# Shaping an antibody against an Actinomadura STAS domain protein

The target is a STAS domain-containing protein from Actinomadura, and the sequence used here may be just one domain of it. The site spans parts of its helices, strands and loops, including an extended stretch near the C-terminus.

Target sequence: MQQVHLRVSRQPTGRLVSVAGVLDLATAPALERCLQALLDGPGGQITVDLSAVRFIDGRGLTVLLFAQRQARAQKRLLLLATPAPRVRRLLQITRTEARFAVYPPVLTTDS

The binder is an antibody Fv, made of a heavy-chain and a light-chain variable domain.

Starting design: VH: EVQLQQSGAELVRPGALVKLSCKASGFTVTDYATHWVKQRPEQGLELIGWIHTGTGRIIYDPKFQDKASITADTSSNTAYLQLSSLTSEDTAVYYCARQDGPIIDYWGQGTTLTVSS VL: DIKMTQSPSSMSASLGESVTITCKASRDIYDYVSWYQQKPWKSPKTLIYYNFLLFDGVPSRFSGSGSGQDYSLTISSLESDDTATYYCLQLTWQPYTFGSGTKLELK

Folding the sequences together gives this model.
Amino acid sequence: MQQVHLRVSRQPTGRLVSVAGVLDLATAPALERCLQALLDGPGGQITVDLSAVRFIDGRGLTVLLFAQRQARAQKRLLLLATPAPRVRRLLQITRTEARFAVYPPVLTTDS
Amino acid sequence: EVQLQQSGAELVRPGALVKLSCKASGFTVTDYATHWVKQRPEQGLELIGWIHTGTGRIIYDPKFQDKASITADTSSNTAYLQLSSLTSEDTAVYYCARQDGPIIDYWGQGTTLTVSS
Amino acid sequence: DIKMTQSPSSMSASLGESVTITCKASRDIYDYVSWYQQKPWKSPKTLIYYNFLLFDGVPSRFSGSGSGQDYSLTISSLESDDTATYYCLQLTWQPYTFGSGTKLELK
Repeated sequence: MQQVHLRVSRQPTGRLVSVAGVLDLATAPALERCLQALLDGPGGQITVDLSAVRFIDGRGLTVLLFAQRQARAQKRLLLLATPAPRVRRLLQITRTEARFAVYPPVLTTDS
Repeated sequence: EVQLQQSGAELVRPGALVKLSCKASGFTVTDYATHWVKQRPEQGLELIGWIHTGTGRIIYDPKFQDKASITADTSSNTAYLQLSSLTSEDTAVYYCARQDGPIIDYWGQGTTLTVSS
Repeated sequence: DIKMTQSPSSMSASLGESVTITCKASRDIYDYVSWYQQKPWKSPKTLIYYNFLLFDGVPSRFSGSGSGQDYSLTISSLESDDTATYYCLQLTWQPYTFGSGTKLELK
């Protein structure tokens, strides 16, 4: 069974969640609870560092999309930081990359 | 203090080539995307493109793809915009700007380019 | 390219009034819109990023709103220093594109 490792830390702009490992059916609920706790807490930016994600599937993506909708409803920025190649690939093939603020900037085209 | 210092005004002939510079201070150019923006006299702003040297990404608006070349020199902490085959349509003020995360937060003072026959 | 249709192209208003400038994107831009103020012969100045986030040092009488394809900058309690040209910029789709600008003059 693959594992996910989450670390929450403070930033000047809000909170950072560092995600490492696998985001799938078995592990996505952990990230969902973490992001929900931040969304229920004090305002500010939520940054999700995805640089150490080795694998993500549709369940992991659904968690990110739901968190994004909630953040926008609260007038908060959810920023995806340095998405690993497999995360970027999933965002591209599902055509969801444009829905996220991503940094460093990505090559999202109108096509 | 964060600053973007652009090179001085240029007066050039049609068909020539010019290289404009944007020197960063107070931050390292490799950590940020640097944008180049054109503004013709009494006209609006047009994005030419941007570079992020840390990722190696460079993007151009297609209408500038054969006109502009964006580079950076990490040793001098400077970004560059090279414009080729100059015409009167290239007469404009050119700005550089830094992107930090979701925000373009600092702009250079602008460089005036005049293409005169 | 994504077209950003900004309106009005110019407007006049009195001190203390509120004004609203609009940008309509040709496609959903998911709140990734920024607003800039530019005075003659000066570099643009960042006001709003990500639709609803105020840049440091910008007075709270500036605000952004909207969603989907339709976005607005509202300037309440106008001051004489607000005479400028205002631009929106979308940062969702490459290439990033500006609106055409709105020139605001105080009566």

Residues are numbered sequentially along each chain, not by an antibody scheme. All structures and outcomes here are computed predictions, and real binding may differ.

## Mutant 1

What happens when the starting design receives heavy-chain Ile59Tyr and Gln99Ile?

Result: The pair is expected to hurt badly. Originally, heavy-chain Ile59 rests against target Leu107, while heavy-chain Gln99 lies against target Tyr103 and hydrogen-bonds to it through the backbone. The mutant cannot be placed reliably on the target, so its contacts offer no explanation. The starting design stays.

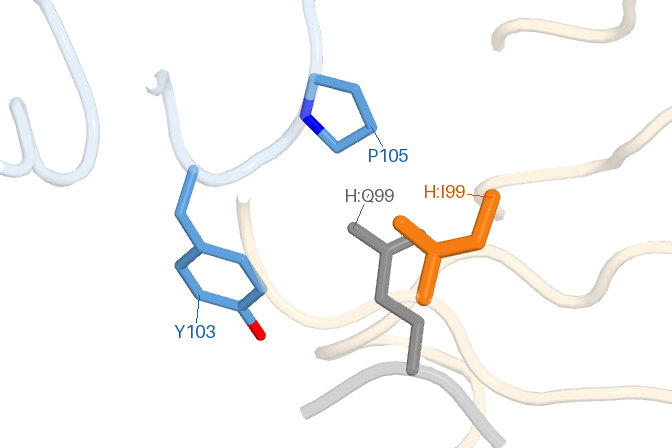
Heavy-chain Gln99Ile is shown near target Tyr103 and Pro105, with the old side chain gray, the new one orange and the target's residues blue. Only one of the repeated predictions is pictured each time, with dashes for its possible hydrogen bonds; some don't hold up in repeat predictions, and the text doesn't count them.

## Mutant 2

How does the starting design respond to heavy-chain Ile59Val with light-chain Trp93Tyr?

Result: These mutations are expected to help, and both are carried forward. Each smaller side chain keeps its partners: target Leu107 for the valine, and target Ala98, Thr108, Thr109 and Asp110 for the tyrosine. Light-chain Asp1 and Arg27 gain hydrogen bonds to target Asp110, while light-chain Leu53 eases away from target Leu77. The target's tail may settle better against the smaller residues, though neither mutation can be credited alone.

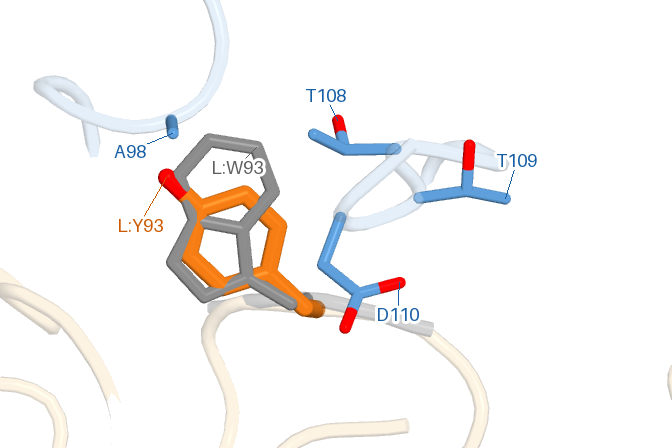
Light-chain Trp93Tyr is shown beside target Ala98, Thr108, Thr109 and Asp110.

## Mutant 3

What do light-chain Leu53Trp and Tyr93Gln do to the best design so far?

Result: They are expected to hurt severely and are dropped. The leucine only grazes target Lys75 and Leu77, whereas the tyrosine lies against target Ala98 and the tail. No dependable complex emerges. Losing the broad ring at position 93 is a plausible cause, as is crowding by the new tryptophan.

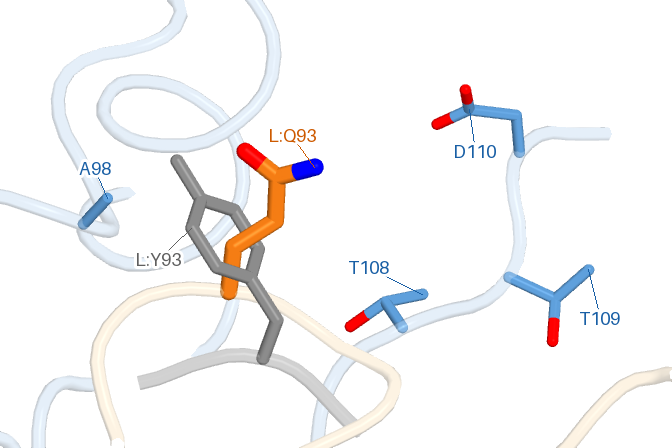
Light-chain Tyr93Gln appears with target Ala98, Thr108, Thr109 and Asp110.

## Mutant 4

Do light-chain Tyr50Asn and Phe52Gln help or hurt?

Result: Together they are expected to hurt a great deal, so neither is kept. The tyrosine hydrogen-bonds to target Gln68 and touches target Leu77, and the phenylalanine leans on target Lys75 and Arg76. The mutant's placement is uncertain, but small polar amides probably cover the nonpolar parts of this surface less well than rings do.

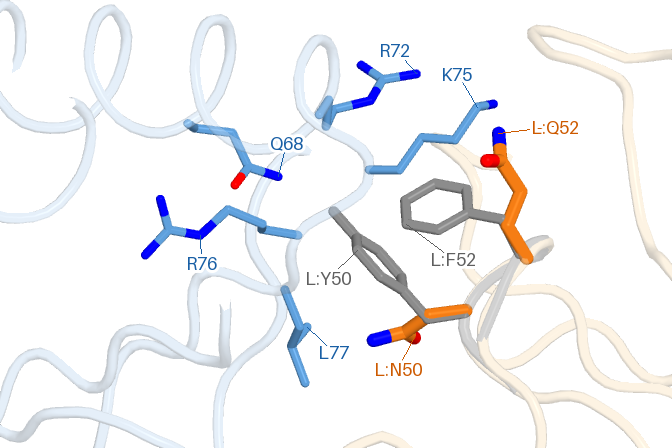
Light-chain Tyr50Asn and Phe52Gln are overlaid on the earlier design's pose, near target Gln68, Arg72, Lys75, Arg76 and Leu77.

## Mutant 5

What follows from combining light-chain Phe52Asn and Tyr93Leu?

Result: This combination is expected to hurt sharply and is set aside. It removes one ring from target Lys75 and Arg76 and another from target Ala98 and the tail, and the model finds no convincing arrangement. Leucine is hydrophobic but lacks a flat face, which may matter here, although the asparagine could explain the loss by itself.

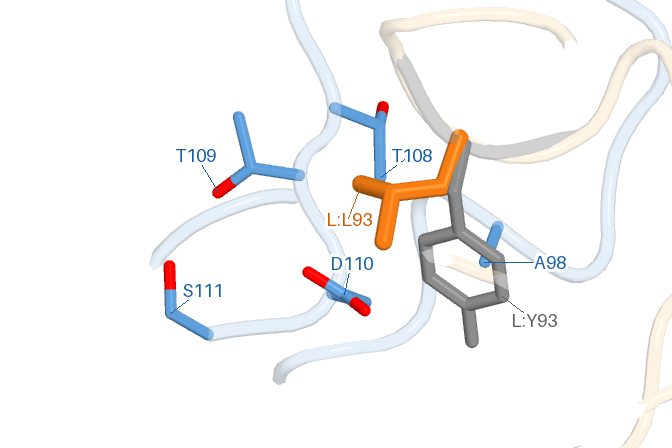
Light-chain Tyr93Leu is laid onto the earlier pose, beside target Ala98 and Thr108 through Ser111.

## Mutant 6

How does the design fare with light-chain Asp31Trp and Leu53Arg?

Result: The mutations are expected to hurt greatly, and the best design so far stands. The aspartate forms a salt bridge with target Arg72, which tryptophan cannot make. The new arginine also brings positive charge to a position near target Lys75. A poorer charge match is a reasonable inference, but there is no trustworthy complex to check it against.

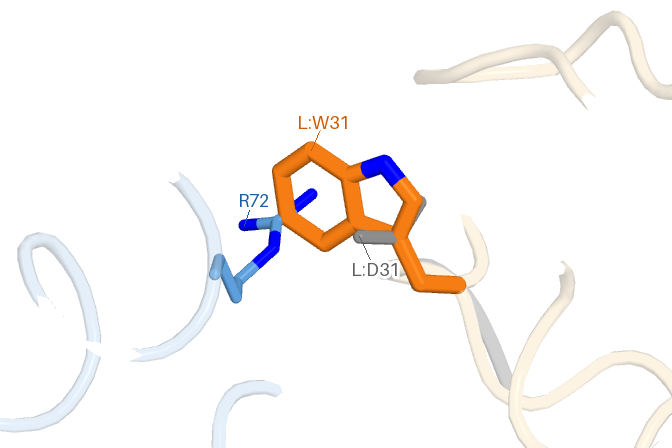
Light-chain Asp31Trp is superimposed on the earlier pose, next to target Arg72.

## Mutant 7

What is the effect of heavy-chain Thr55Ser with light-chain Tyr50Arg?

Result: Expected to hurt badly, this pair is discarded. The threonine touches target Pro104, and serine offers one methyl group less. The tyrosine meets target Gln68 and Leu77, in a region whose positive charges may repel an arginine. With the mutant's position unresolved, either change could be responsible.

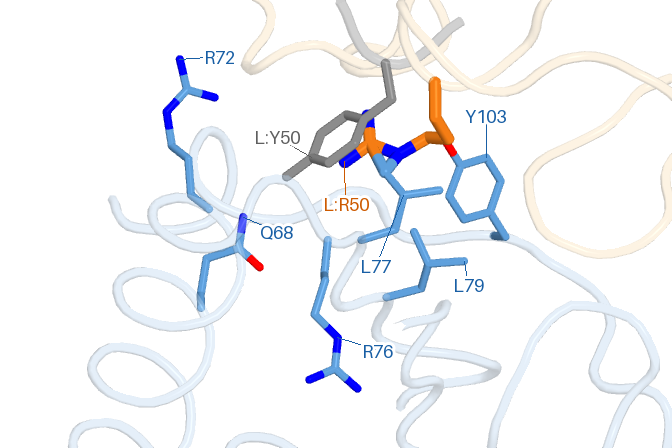
Light-chain Tyr50Arg is shown among target Gln68, Arg72, Arg76, Leu77, Leu79 and Tyr103.

## Mutant 8

Where do light-chain Tyr30Asn and Asp31Gly take the design?

Result: They are expected to hurt substantially and are not retained. The tyrosine covers target Ala98 and Arg99, and the aspartate pairs with target Arg72. The mutant, which has no reliable docking, gives up both the ring and the charge. Glycine may also loosen this loop, CDR-L1.

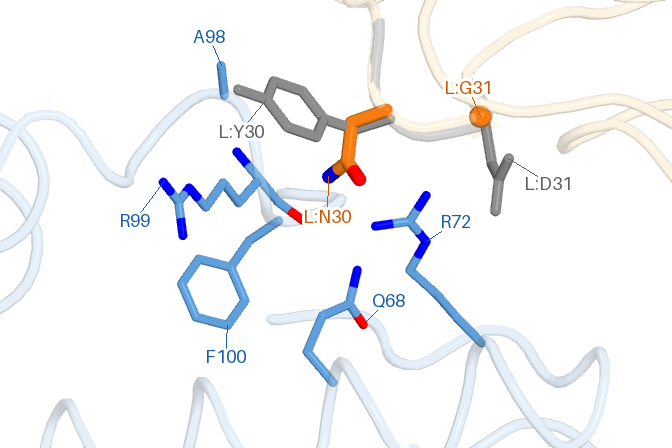
Light-chain Tyr30Asn and Asp31Gly are overlaid on the earlier pose, with target Gln68, Arg72, Ala98, Arg99 and Phe100.

## Mutant 9

What would you predict for light-chain Asp31Asn and Tyr93Lys?

Result: The pair is expected to hurt severely, so the design is unchanged. Asparagine resembles aspartate in shape but lacks the charge for a salt bridge with target Arg72. Lysine replaces the ring against the target's tail with a flexible chain. The predicted complex is too uncertain to separate these effects.

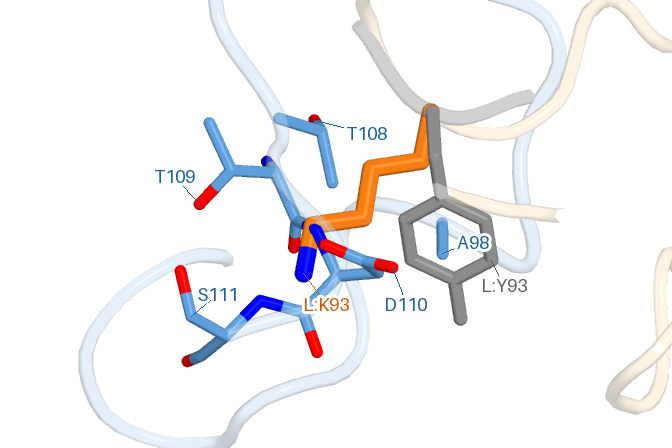
Light-chain Tyr93Lys is laid onto the earlier pose, near target Ala98 and Thr108 through Ser111.

## Mutant 10

How do light-chain Tyr32Pro and Leu53Arg affect the design?

Result: In combination they are expected to hurt heavily, and both are dropped. The tyrosine sits against target Ala101 and hydrogen-bonds to its backbone. Proline cannot supply that bond and may distort the loop, while arginine may be unwelcome near target Lys75. Both ideas are tentative, since the mutant finds no clear placement.

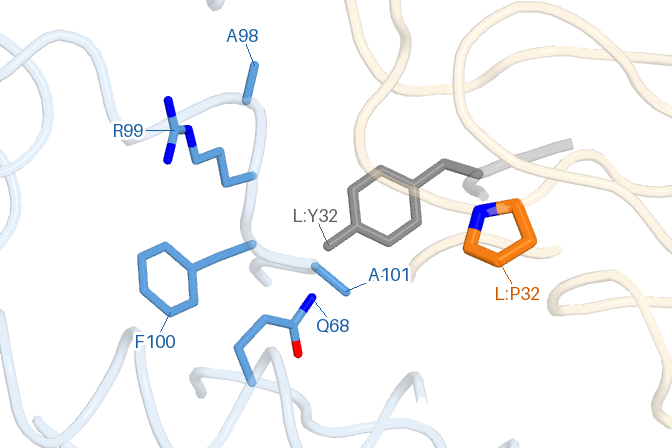
Light-chain Tyr32Pro is superimposed on the earlier pose, with target Gln68 and Ala98 through Ala101.

## Mutant 11

What comes of heavy-chain Gly101Gln and Pro102Val, neighbours in CDR-H3?

Result: The pair is expected to help and joins the best design so far. Where glycine only brushes target Tyr103, glutamine hydrogen-bonds to target Gln45 and lies against target Leu79 and Tyr103. Valine preserves the proline's contact with target Leu77. Elsewhere, the backbone of heavy-chain Asp31 bonds to target Tyr103, and light-chain Tyr50 reaches target Ala101. Filling unused space may explain the gain, though the two mutations are not tested separately.

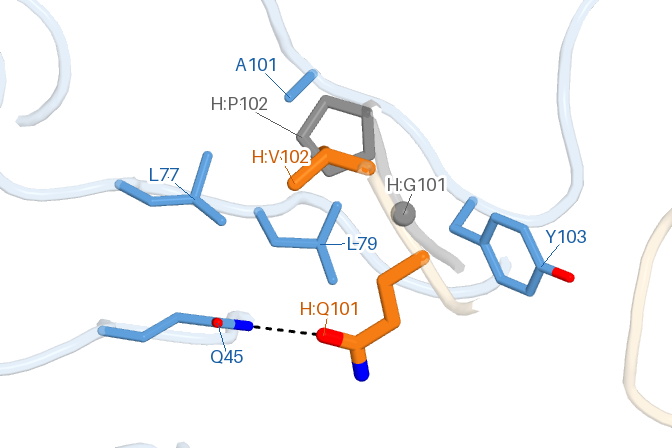
Heavy-chain Gly101Gln and Pro102Val are shown with target Gln45, Leu77, Leu79, Ala101 and Tyr103.

## Mutant 12

Do heavy-chain Ala33Gly and light-chain Tyr93His help or hurt this updated design?

Result: They are expected to hurt a great deal and are left behind. The alanine touches target Pro105 and makes a backbone hydrogen bond to target Tyr103, but glycine only skims Tyr103. Histidine loses the tyrosine's contacts with the tail and hardly reaches target Ala98.

Heavy-chain His52 gains a hydrogen bond to target Tyr103 as heavy-chain Gln99 loses its own, and light-chain Ile2 and Arg27 no longer press against target Asp110. The hold on the whole C-terminal stretch appears to loosen.

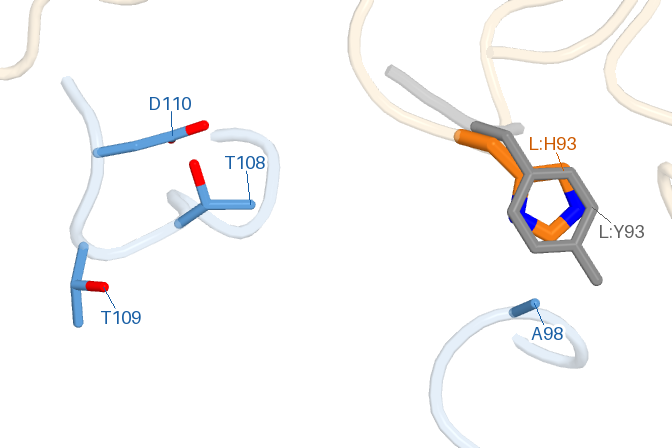
Light-chain Tyr93His appears beside target Ala98, Thr108, Thr109 and Asp110.

## Mutant 13

What happens with light-chain Tyr32Phe and Tyr50Glu?

Result: These mutations are expected to hurt sharply, and neither stays. Both tyrosines contact target Ala101, and light-chain Tyr50 also meets target Leu77. Phenylalanine removes only a hydroxyl, whereas glutamate puts a charge beside nonpolar side chains. That makes glutamate the likelier cause, though no credible complex is available to support the inference.

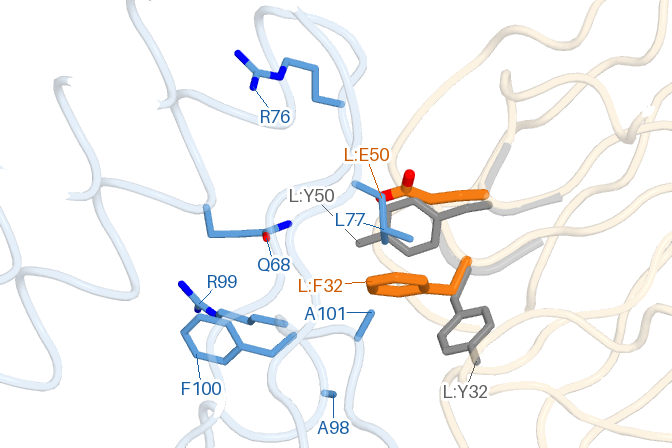
Light-chain Tyr50Glu and Tyr32Phe are overlaid on the earlier pose, near target Gln68, Arg76, Leu77 and Ala98 through Ala101.

## Mutant 14

How does the design respond to heavy-chain His52Leu with light-chain Gln94Met?

Result: The pair is expected to hurt greatly and is discarded. Leucine keeps the histidine's contact with target Pro104. Methionine retains the backbone-to-backbone bond with target Thr108, but loses the glutamine's hydrogen bond to the backbone of target Val106 and its close fit against target Leu107 and Thr108. Heavy-chain Ala33 and Thr55 also lose contacts along target Tyr103 to Pro105, so the damage may involve both chains.

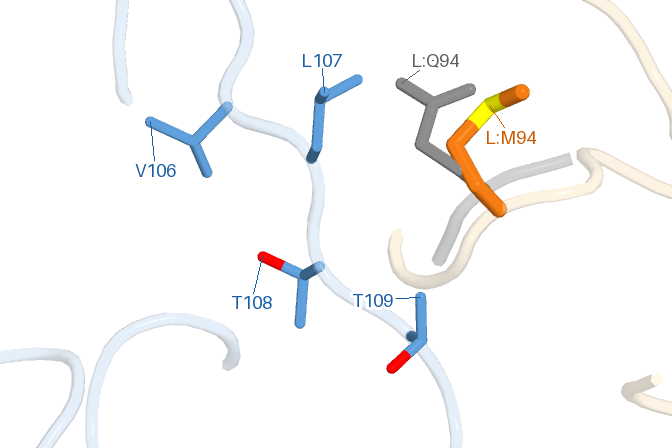
Light-chain Gln94Met is shown alongside target Val106, Leu107, Thr108 and Thr109.

## Mutant 15

What would you predict for light-chain Tyr32Lys and Phe52Tyr?

Result: Together they are expected to help, and both are kept. In place of the old contact with target Ala101, lysine lies against target Phe100 and hydrogen-bonds to the backbone of target Ala98 and Phe100. The new tyrosine keeps the phenylalanine's contacts with target Lys75 and Arg76, reaches target Arg72 and bonds to the backbone of target Arg76.

Target Ala101 now meets heavy-chain Val102 instead of light-chain Tyr50, and target Tyr103 loses its contacts with heavy-chain Asp31 and Gln101. The new bonds to the target's backbone plausibly outweigh those losses, though each mutation's share is unknown.

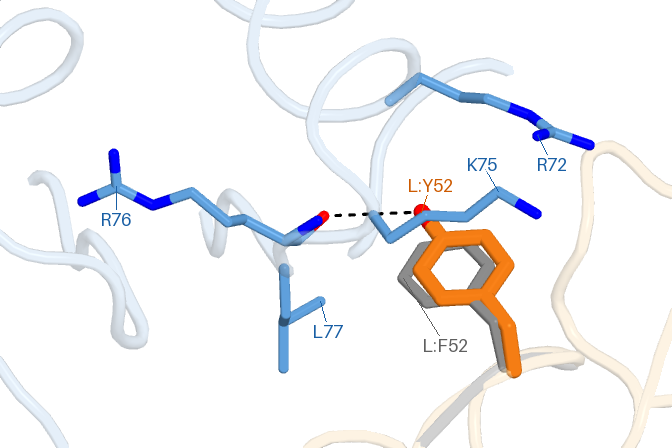
Light-chain Phe52Tyr is shown with target Arg72, Lys75, Arg76 and Leu77.

## The final design

Mutant 15 is the best overall. It carries heavy-chain Ile59Val, Gly101Gln and Pro102Val with light-chain Tyr32Lys, Phe52Tyr and Trp93Tyr. Relative to the starting design, this set is expected to help greatly, and the interface is predicted with confidence.

Final design: VH: EVQLQQSGAELVRPGALVKLSCKASGFTVTDYATHWVKQRPEQGLELIGWIHTGTGRIVYDPKFQDKASITADTSSNTAYLQLSSLTSEDTAVYYCARQDQVIIDYWGQGTTLTVSS VL: DIKMTQSPSSMSASLGESVTITCKASRDIYDKVSWYQQKPWKSPKTLIYYNYLLFDGVPSRFSGSGSGQDYSLTISSLESDDTATYYCLQLTYQPYTFGSGTKLELK

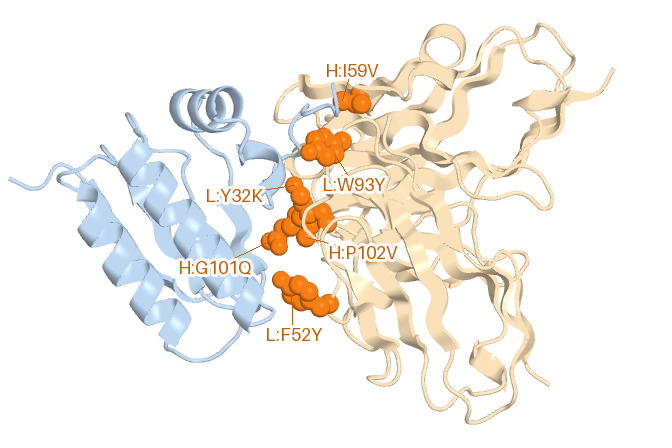
The whole final complex is shown with the target pale blue, the binder pale orange and the side chains that differ from the start as orange spheres.

## What this target wants from a binder

The predictions favor a continuous hold on target Tyr103 through Asp110. Heavy-chain Ala33 and Gln99 offer backbone hydrogen bonds to target Tyr103, while heavy-chain Trp50, His52 and Thr55 cover the prolines that follow. Farther along, light-chain Gln94 supplies hydrogen bonds, and light-chain position 93 suits a large aromatic side chain such as tyrosine.

Around target Arg72 to Leu77, they favor a negative charge at light-chain position 31 and aromatic rings at light-chain positions 50 and 52. Near target Ala98 to Phe100, the preferred design has a ring at light-chain position 30 and a lysine at 32 that reaches the target's backbone. Heavy-chain Gln101 and Val102 add a polar reach to target Gln45 and a nonpolar contact with target Leu77.

The predictions disfavor mutants that remove the salt bridge to target Arg72, trade the rings at light-chain positions 30, 50, 52 or 93 for smaller or nonaromatic side chains, or replace light-chain Gln94 with methionine. New glycines or prolines in contacting loops, and arginine at light-chain position 53, also appear only in poor mutants. Because every mutation comes paired with another, these preferences are best supported where the pattern repeats, at light-chain positions 31, 50 and 93.